Student: What surface of the target does this minibinder cover?

Tutor: The target is a DUF4265 domain-containing protein from Actinomycetes. The binder lays a helix and a loop across several of its strands, where hydrophobic side chains mix with charged ones, many of them acidic.

Student: Here are the starting sequences.

Target: MTVDSNHLVTAVLEKSGHRTLRVALVVDHPDRDQLHELLHAKVVEADLPHEWLQGTYLAVDLPPGTDPTALVKTLEAPAQTGALHWEIDS

Binder: SKKYLFYVPVPKWFKERMTLEQAATLDVMVLLRRYVRVKGELKANVETKGDRARVIVTFIKDGRNGIAIANVTLENEKLFRIDMDVSIN

Folding the sequences together gives this model.
């Protein structure tokens, strides 16, 4: 480990209280573009740090104390229909 | 420059849904958002060999050019070790 004045703690960083919501849209699903737009709007509305990869994979930072319920509710029906997969990692 | 070391669990659906390139790139970008607090666009390039990936991300933070170089190793098929070096000009 190389350290300067802003040393980061290793494996414990995922236990700093931050979690990551990860979503994979199904590429050939007919609702993919609509889901991308909906999820993007929800994440921006929640003012959460996030990143899309290839318009298909979304990762959202959930800082400590963030309640993910509204985001998870948005994901439930699309997940049941096979339009996306999701998990919250801690 | 600042140096970071992270251990990040691999997504449950990784082997079924994502390549190593995709998973490593996404994780590096989220870590930049979380810990370096980059708010603007991130431009990533990734190369892989075996169970290793090198992710290079360029960005602008507070009007300054930034680059992150992350060496990602998949350990025990369940965990990314990410050695990231960040320079902001």
């Amino acid at each position: 480990m190389t350290v300067d004045s802003n040393h980061l703690v290793t494996a414990v960083l995922e236990k700093s209280g931050h979690r990551t919501l990860r979503v994979a849209l199904v590429v050939d699903h007919p609702d993919r573009d609509q889901l991308h737009e909906l999820l993007h709007a929800k994440v921006v509305e929640a003012d959460l740090p996030h990143e899309w990869l290839q318009g298909t994979y979304l990762a959202v930072d959930l800082p400590p104390g963030t309640d993910p319920t509204a985001l998870v509710k948005t994901l439930e029906a699309p997940a049941q229909t096979g339009a996306l997969h999701w998990e919250i990692d801690s | 420059s600042k140096k970071y070391l992270f251990y990040v669990p691999v997504p449950k659906w990784f082997k079924e849904r994502m390549t190593l390139e995709q998973a490593a790139t996404l994780d590096v970008m989220v870590l930049l958002r979380r810990y370096v607090r980059v708010k603007g666009e991130l431009k990533a390039n990734v190369e892989t060999k075996g169970d290793r990936a090198r992710v290079i991300v360029t960005f602008i933070k507070d009007g300054r050019n930034g680059i992150a170089i992350a060496n990602v190793t998949l350990e025990n098929e369940k965990l990314f070790r990410i050695d990231m070096d960040v320079s902001i000009n």

How far can we trust what follows?

Tutor: All structures and binding effects here are computed, and would need checking by experiment. Each round makes one or more swaps in the template, meaning the best binder so far, and is compared with it.

Student: What does Arg34Tyr, in the binder's first helix, do?

Tutor: It ranks far lower, and the binder has no reliable placement. Arg34 forms a salt bridge with target Asp61, lies against target His18, and hydrogen-bonds to the target's Thr20 and Arg19 backbone. Tyrosine probably cannot replace that charged, branching network.

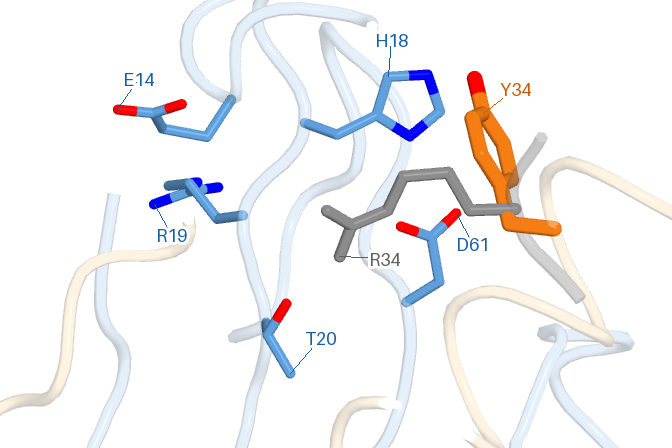
Arg34Tyr is shown near target His18, Arg19, Thr20 and Asp61, with the old side chain gray, the new one orange and target residues blue. Dashes in these pictures mark polar contacts in a single prediction; some don't hold up in repeat predictions, and the text doesn't count them.

Student: And Phe6Tyr in the first strand, with Met18Tyr in the loop?

Tutor: The pair ranks lower, with an uncertain pose. Binder Phe6 only grazes target Leu13, while Met18 rests against target Tyr57. A rigid ring may fit there less well than flexible methionine, but either swap could be responsible.

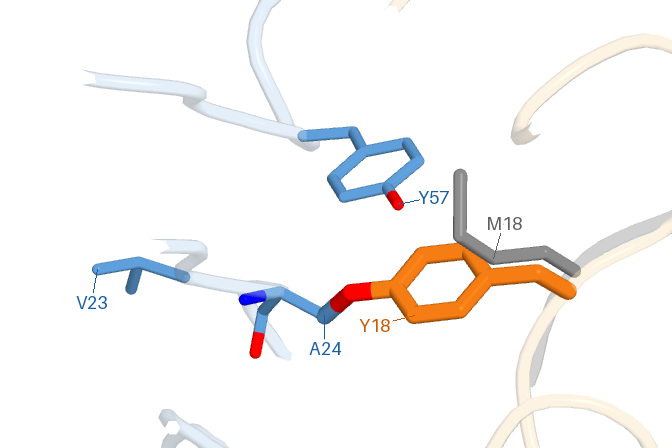
Met18Tyr is shown with target Val23, Ala24 and Tyr57.

Student: What about Gln22Leu and Arg34Asn, both in the helix?

Tutor: Predicted affinity is much lower, and no dependable pose emerges. Binder Gln22 touches target Leu53 and Tyr57 and hydrogen-bonds to target Gln54, a bond leucine's side chain cannot make. Asparagine is short and neutral, so it cannot keep the salt bridge to target Asp61.

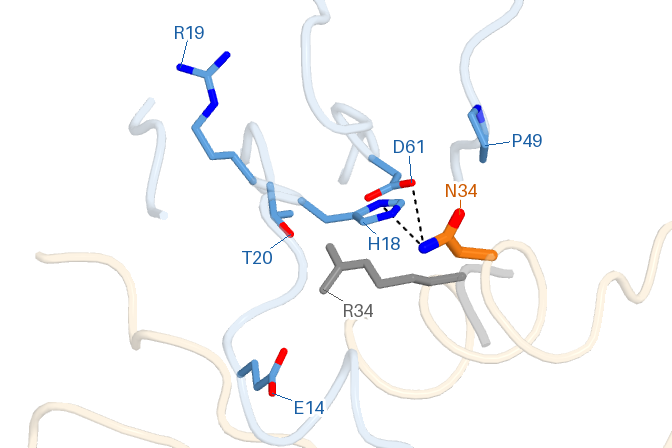
Arg34Asn is shown with target His18, Arg19, Thr20 and Asp61.

Student: How does Pro9Arg, in the loop, fare?

Tutor: It is predicted to boost binding greatly, and joins the template. Like proline, arginine contacts target Asp89, but it adds a backbone hydrogen bond to target Arg22, while binder Gln22 leaves target Tyr57. A freer backbone and a positive charge near an acidic residue could both help.

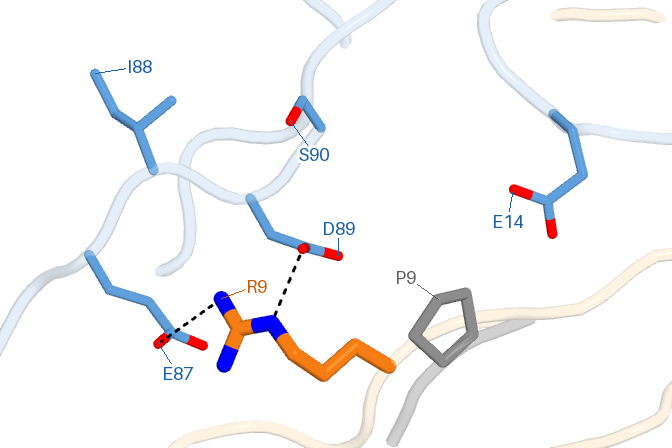
Pro9Arg is shown with target Glu87, Ile88 and Asp89.

Student: Back in the helix, what of Leu26Asp with Arg33Tyr?

Tutor: Together they are predicted to be very damaging, leaving the pose unresolved. Binder Leu26 nestles among target Glu51, Leu53, Tyr57 and Ala59, a largely greasy patch that should disfavor aspartate. Arg33 forms a salt bridge with target Glu51 and bonds to the target's His50 backbone; tyrosine removes its charge.

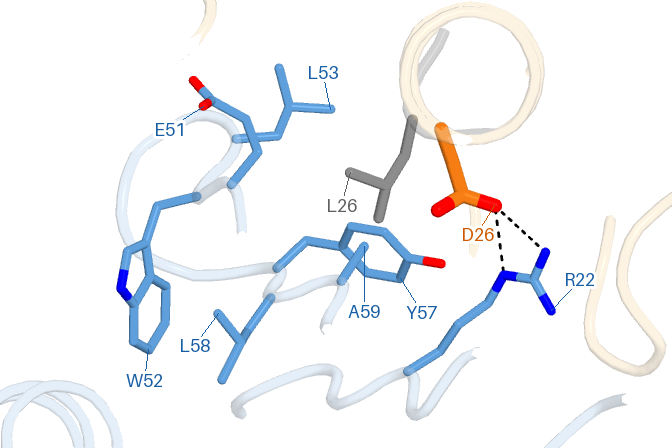
Leu26Asp is shown with target Glu51, Leu53, Tyr57 and Ala59.

Student: Suppose we pair Lys2Phe, in the first strand, with Arg34Lys, which keeps the charge?

Tutor: That design ranks far lower. Binder position 2 goes from brushing target His7 to having no lasting contact. Lys34 keeps the salt bridge to target Asp61, adds one to target Glu14 and bonds to target His18, but loses the bonds to target Arg19 and Thr20. Charge alone may be insufficient, although Lys2Phe could contribute.

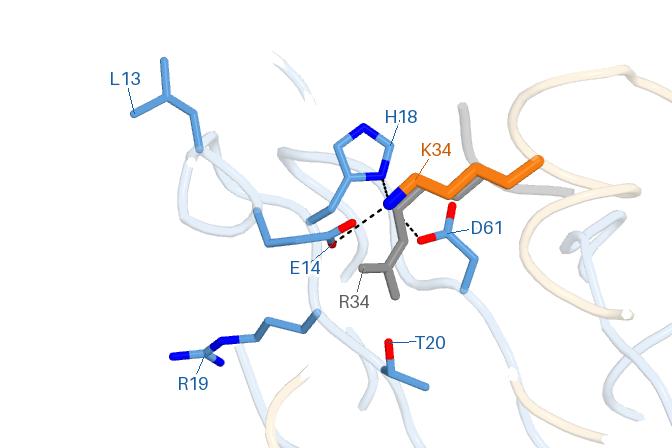
Arg34Lys is shown with target Glu14, His18, Arg19, Thr20 and Asp61.

Student: And Arg34Lys alongside Arg33Ala?

Tutor: Predicted affinity is again far lower, this time without a trustworthy pose. Alanine cannot reach target Glu51 or the target's His50 backbone, and lysine offers fewer hydrogen-bond donors than arginine. Two neighboring anchors are probably weakened at once.

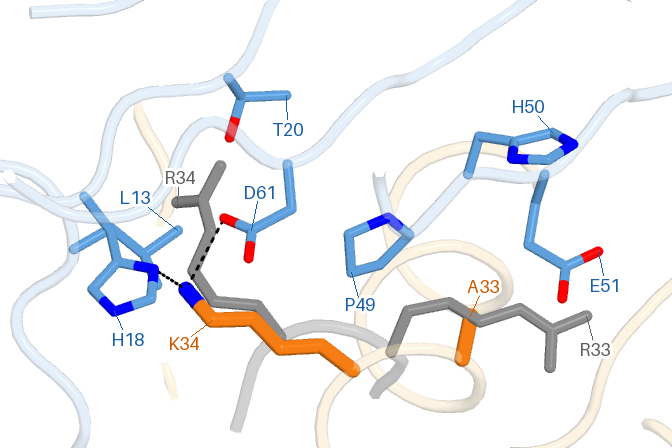
Arg33Ala and Arg34Lys are shown with target Thr20, His50, Glu51 and Asp61.

Student: What happens with Trp13Tyr in the loop, plus Arg34Asn?

Tutor: They are predicted to diminish binding sharply, and the placement becomes doubtful. Binder Trp13 spans target Arg22, Val23, Ala24, His85, Trp86 and Glu87. A smaller ring might cover less, but losing Arg34 could explain the result by itself.

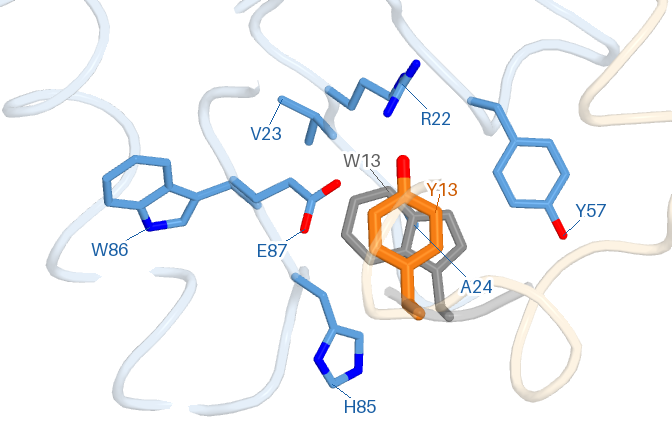
Trp13Tyr is shown with target Arg22, Val23, Ala24, His85, Trp86 and Glu87.

Student: How about Arg17Glu in the loop and Asp27Asn in the helix?

Tutor: This ranks far below the template, with no settled pose. Binder Arg17 touches and hydrogen-bonds to target His85, and its backbone bonds to target Tyr57. Asp27 forms a salt bridge with target Arg22, which neutral asparagine cannot preserve. That loss is a plausible cause, though the round doesn't separate the swaps.

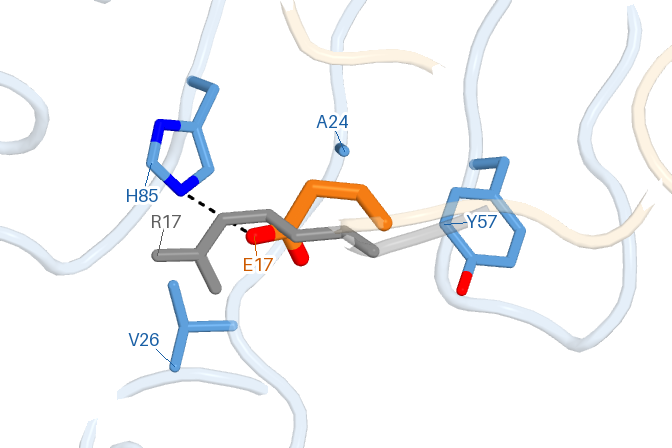
Arg17Glu is shown with target Ala24, Tyr57 and His85.

Student: What do Lys12Pro in the loop and Leu79Glu in the fifth strand do?

Tutor: Their predicted effect is severely damaging. Proline still touches target Glu87 but loses lysine's backbone hydrogen bond to it, and binder Trp13 slips away from target Val23 and Glu87. Binder position 79 has no persistent target contact either way, so any effect there is probably indirect.

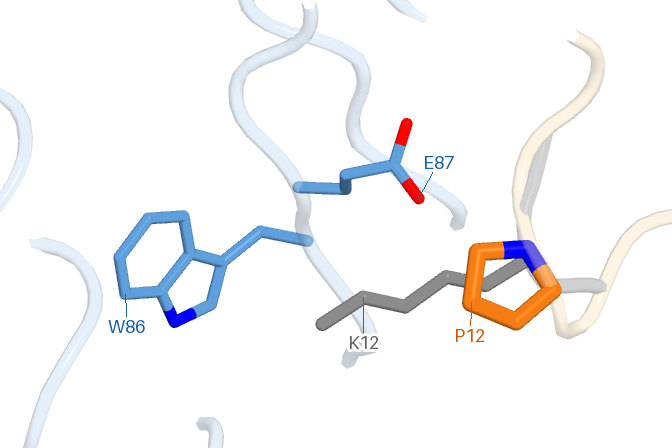
Lys12Pro is shown with target Trp86 and Glu87.

Student: And Arg17Lys with Arg33Ile?

Tutor: Predicted affinity ends up much lower. Binder Lys17 keeps the backbone bond to target Tyr57 and touches target His85, but no longer bonds to it. Ile33 meets target Pro49, His50 and Asp61, giving up arginine's links to target Glu51 and the His50 backbone. Nearby helix contacts rearrange, with Leu26 also leaving target Glu51. The new packing seems a poor substitute for the polar bonds.

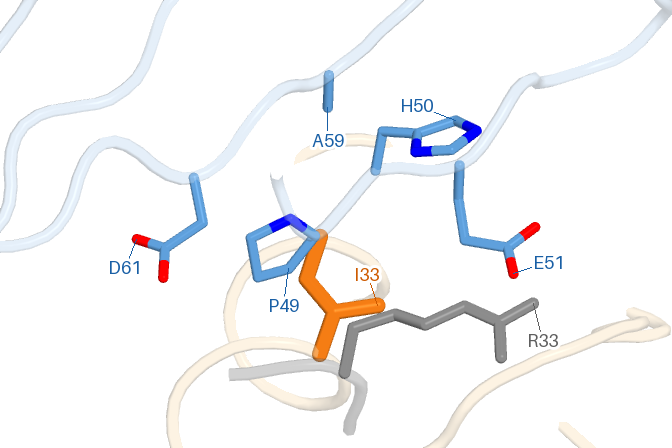
Arg33Ile is shown with target Pro49, His50, Glu51 and Asp61.

Student: What about Lys12Phe alone?

Tutor: It ranks far lower. The backbone bond to target Glu87 survives, but the packing against it goes. Binder Trp13 again loses target Val23 and Glu87, while Gln22 regains target Tyr57. This suggests that the side chain matters here, with a flexible, positive one suiting the glutamate.

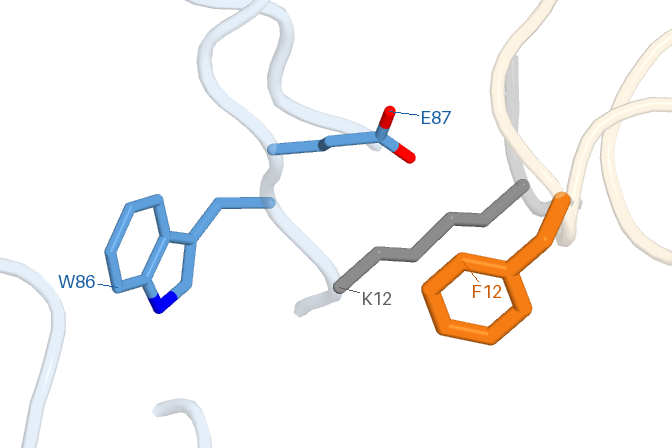
Lys12Phe is shown with target Trp86 and Glu87.

Student: How do Val10Pro in the loop and Val30Phe in the helix fare?

Tutor: The pair is predicted to be advantageous, and both enter the template. Binder Val30 touches only target Ala59, whereas phenylalanine also reaches target Thr20, His50, Val60 and Asp61, plausibly filling spare room. Position 10 stays marginal to the interface, but the loop adjusts: Pro11 gains target Glu87, Trp13 loses it, and Arg9 loses its backbone bond to target Arg22. Neither swap can take sole credit.

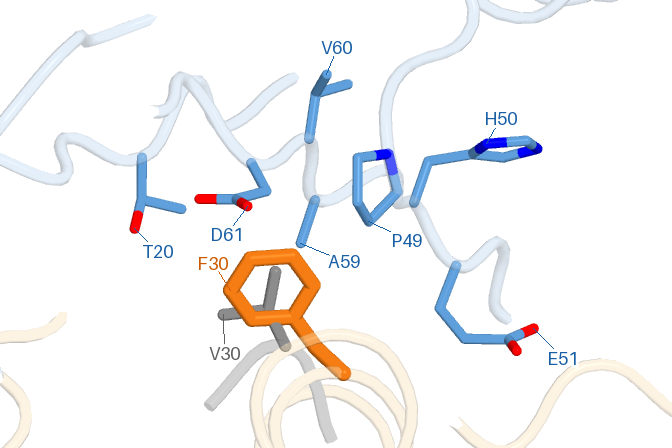
Val30Phe is shown with target Thr20, His50, Ala59, Val60 and Asp61.

Student: What if Lys12Arg is combined with Arg17Glu?

Tutor: That ranks higher, so both are carried forward. Binder Arg12 keeps the backbone bond to target Glu87, adds packing and a salt bridge there, and bonds to the target's Trp86 backbone. Trp13 gains target Tyr57 and Glu87, while Pro11 releases the latter. Glu17 loses target His85 but retains its backbone bond to target Tyr57. Glutamate thus appears tolerated in this setting, which casts more suspicion on Asp27Asn earlier.

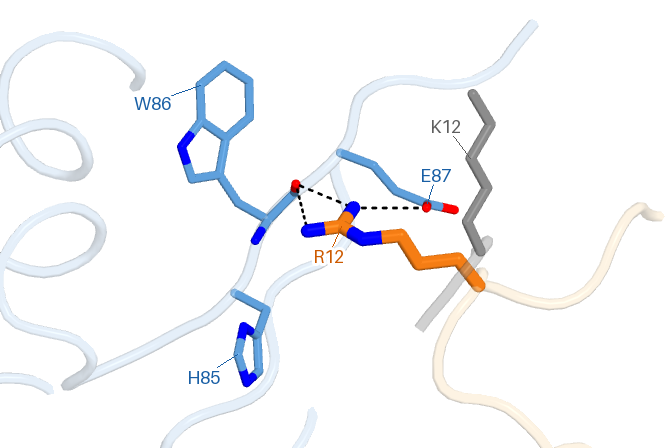
Lys12Arg is shown with target His85, Trp86 and Glu87.

Student: And Phe6Met with Arg33Pro?

Tutor: Predicted affinity is far lower, and the pose is unreliable. Binder Phe6 lies against target Thr2 in this template. Proline at 33 removes the salt bridge to target Glu51 and may also distort the helix.

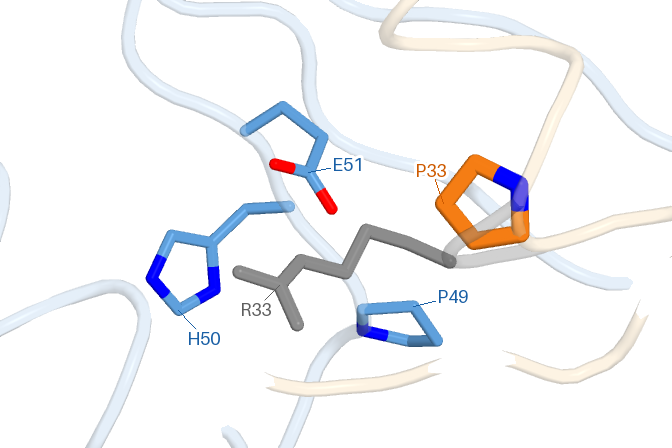
Arg33Pro is shown with target Pro49, His50 and Glu51.

Student: What about Leu5Arg, in the first strand, with Arg33Trp?

Tutor: These are predicted to diminish binding heavily, and the binder shifts. Position 5 trades glancing contact with the target's first residues for a backbone bond to target Ala11. Trp33 spreads over target His50, Glu51, Ala59, Val60 and Asp61, without the salt bridge. Binder Met29 and Glu17 gain contacts, but Pro11, Arg12 and Trp13 each lose some. Extra bulk may displace the binder, though both swaps could contribute.

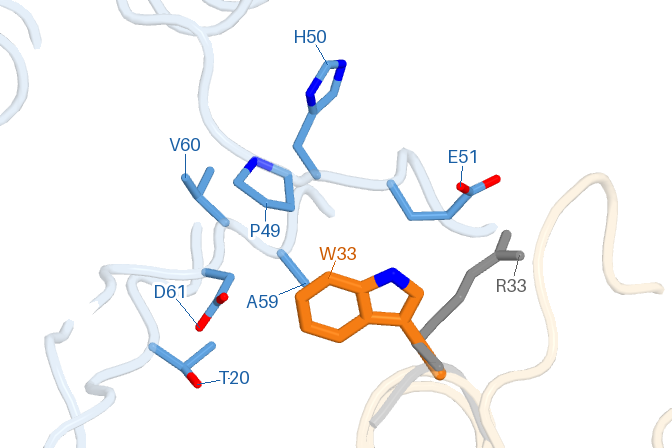
Arg33Trp is shown with target His50, Glu51, Ala59 and Asp61, with the old binder laid onto the new pose.

Student: Which design comes out best overall?

Tutor: The one carrying Pro9Arg, Val10Pro, Lys12Arg, Arg17Glu and Val30Phe. It ranks far above the start, with a confidently predicted interface.

Final binder: SKKYLFYVRPPRWFKEEMTLEQAATLDVMFLLRRYVRVKGELKANVETKGDRARVIVTFIKDGRNGIAIANVTLENEKLFRIDMDVSIN

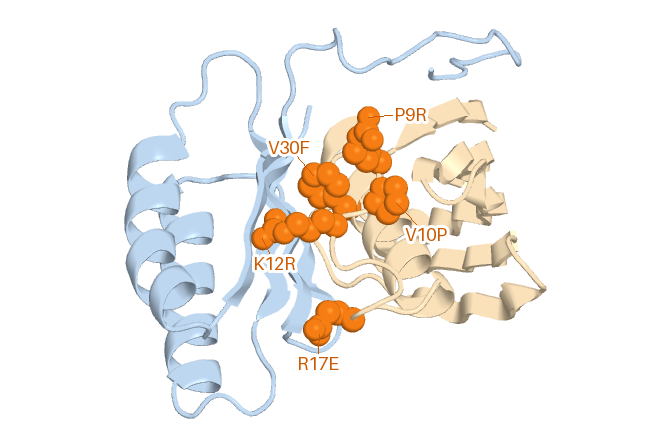
The final complex shows the target in pale blue, the binder in pale orange and side chains differing from the start as orange spheres.

Student: So what does this target want from a binder?

Tutor: The predictions favor a hydrophobic center ringed by matched charges. In the center, binder Trp13 covers the target's strands near Val23 and Trp86, Leu26 sits by target Leu53 and Tyr57, and Phe30 fills the space around target Ala59. Around them, binder arginines at 9, 12, 33 and 34 pair with target Asp89, Glu87, Glu51 and Asp61 respectively, while binder Asp27 meets target Arg22.

Single swaps support arginine at 9 and 34 and argue against phenylalanine at 12; the other preferences rest on paired swaps. The predictions discourage replacing Arg33 or Arg34, even with lysine at 34, putting proline at 12, charging position 26, or neutralizing Asp27. Added bulk looks most promising where it fills room without sacrificing a salt bridge.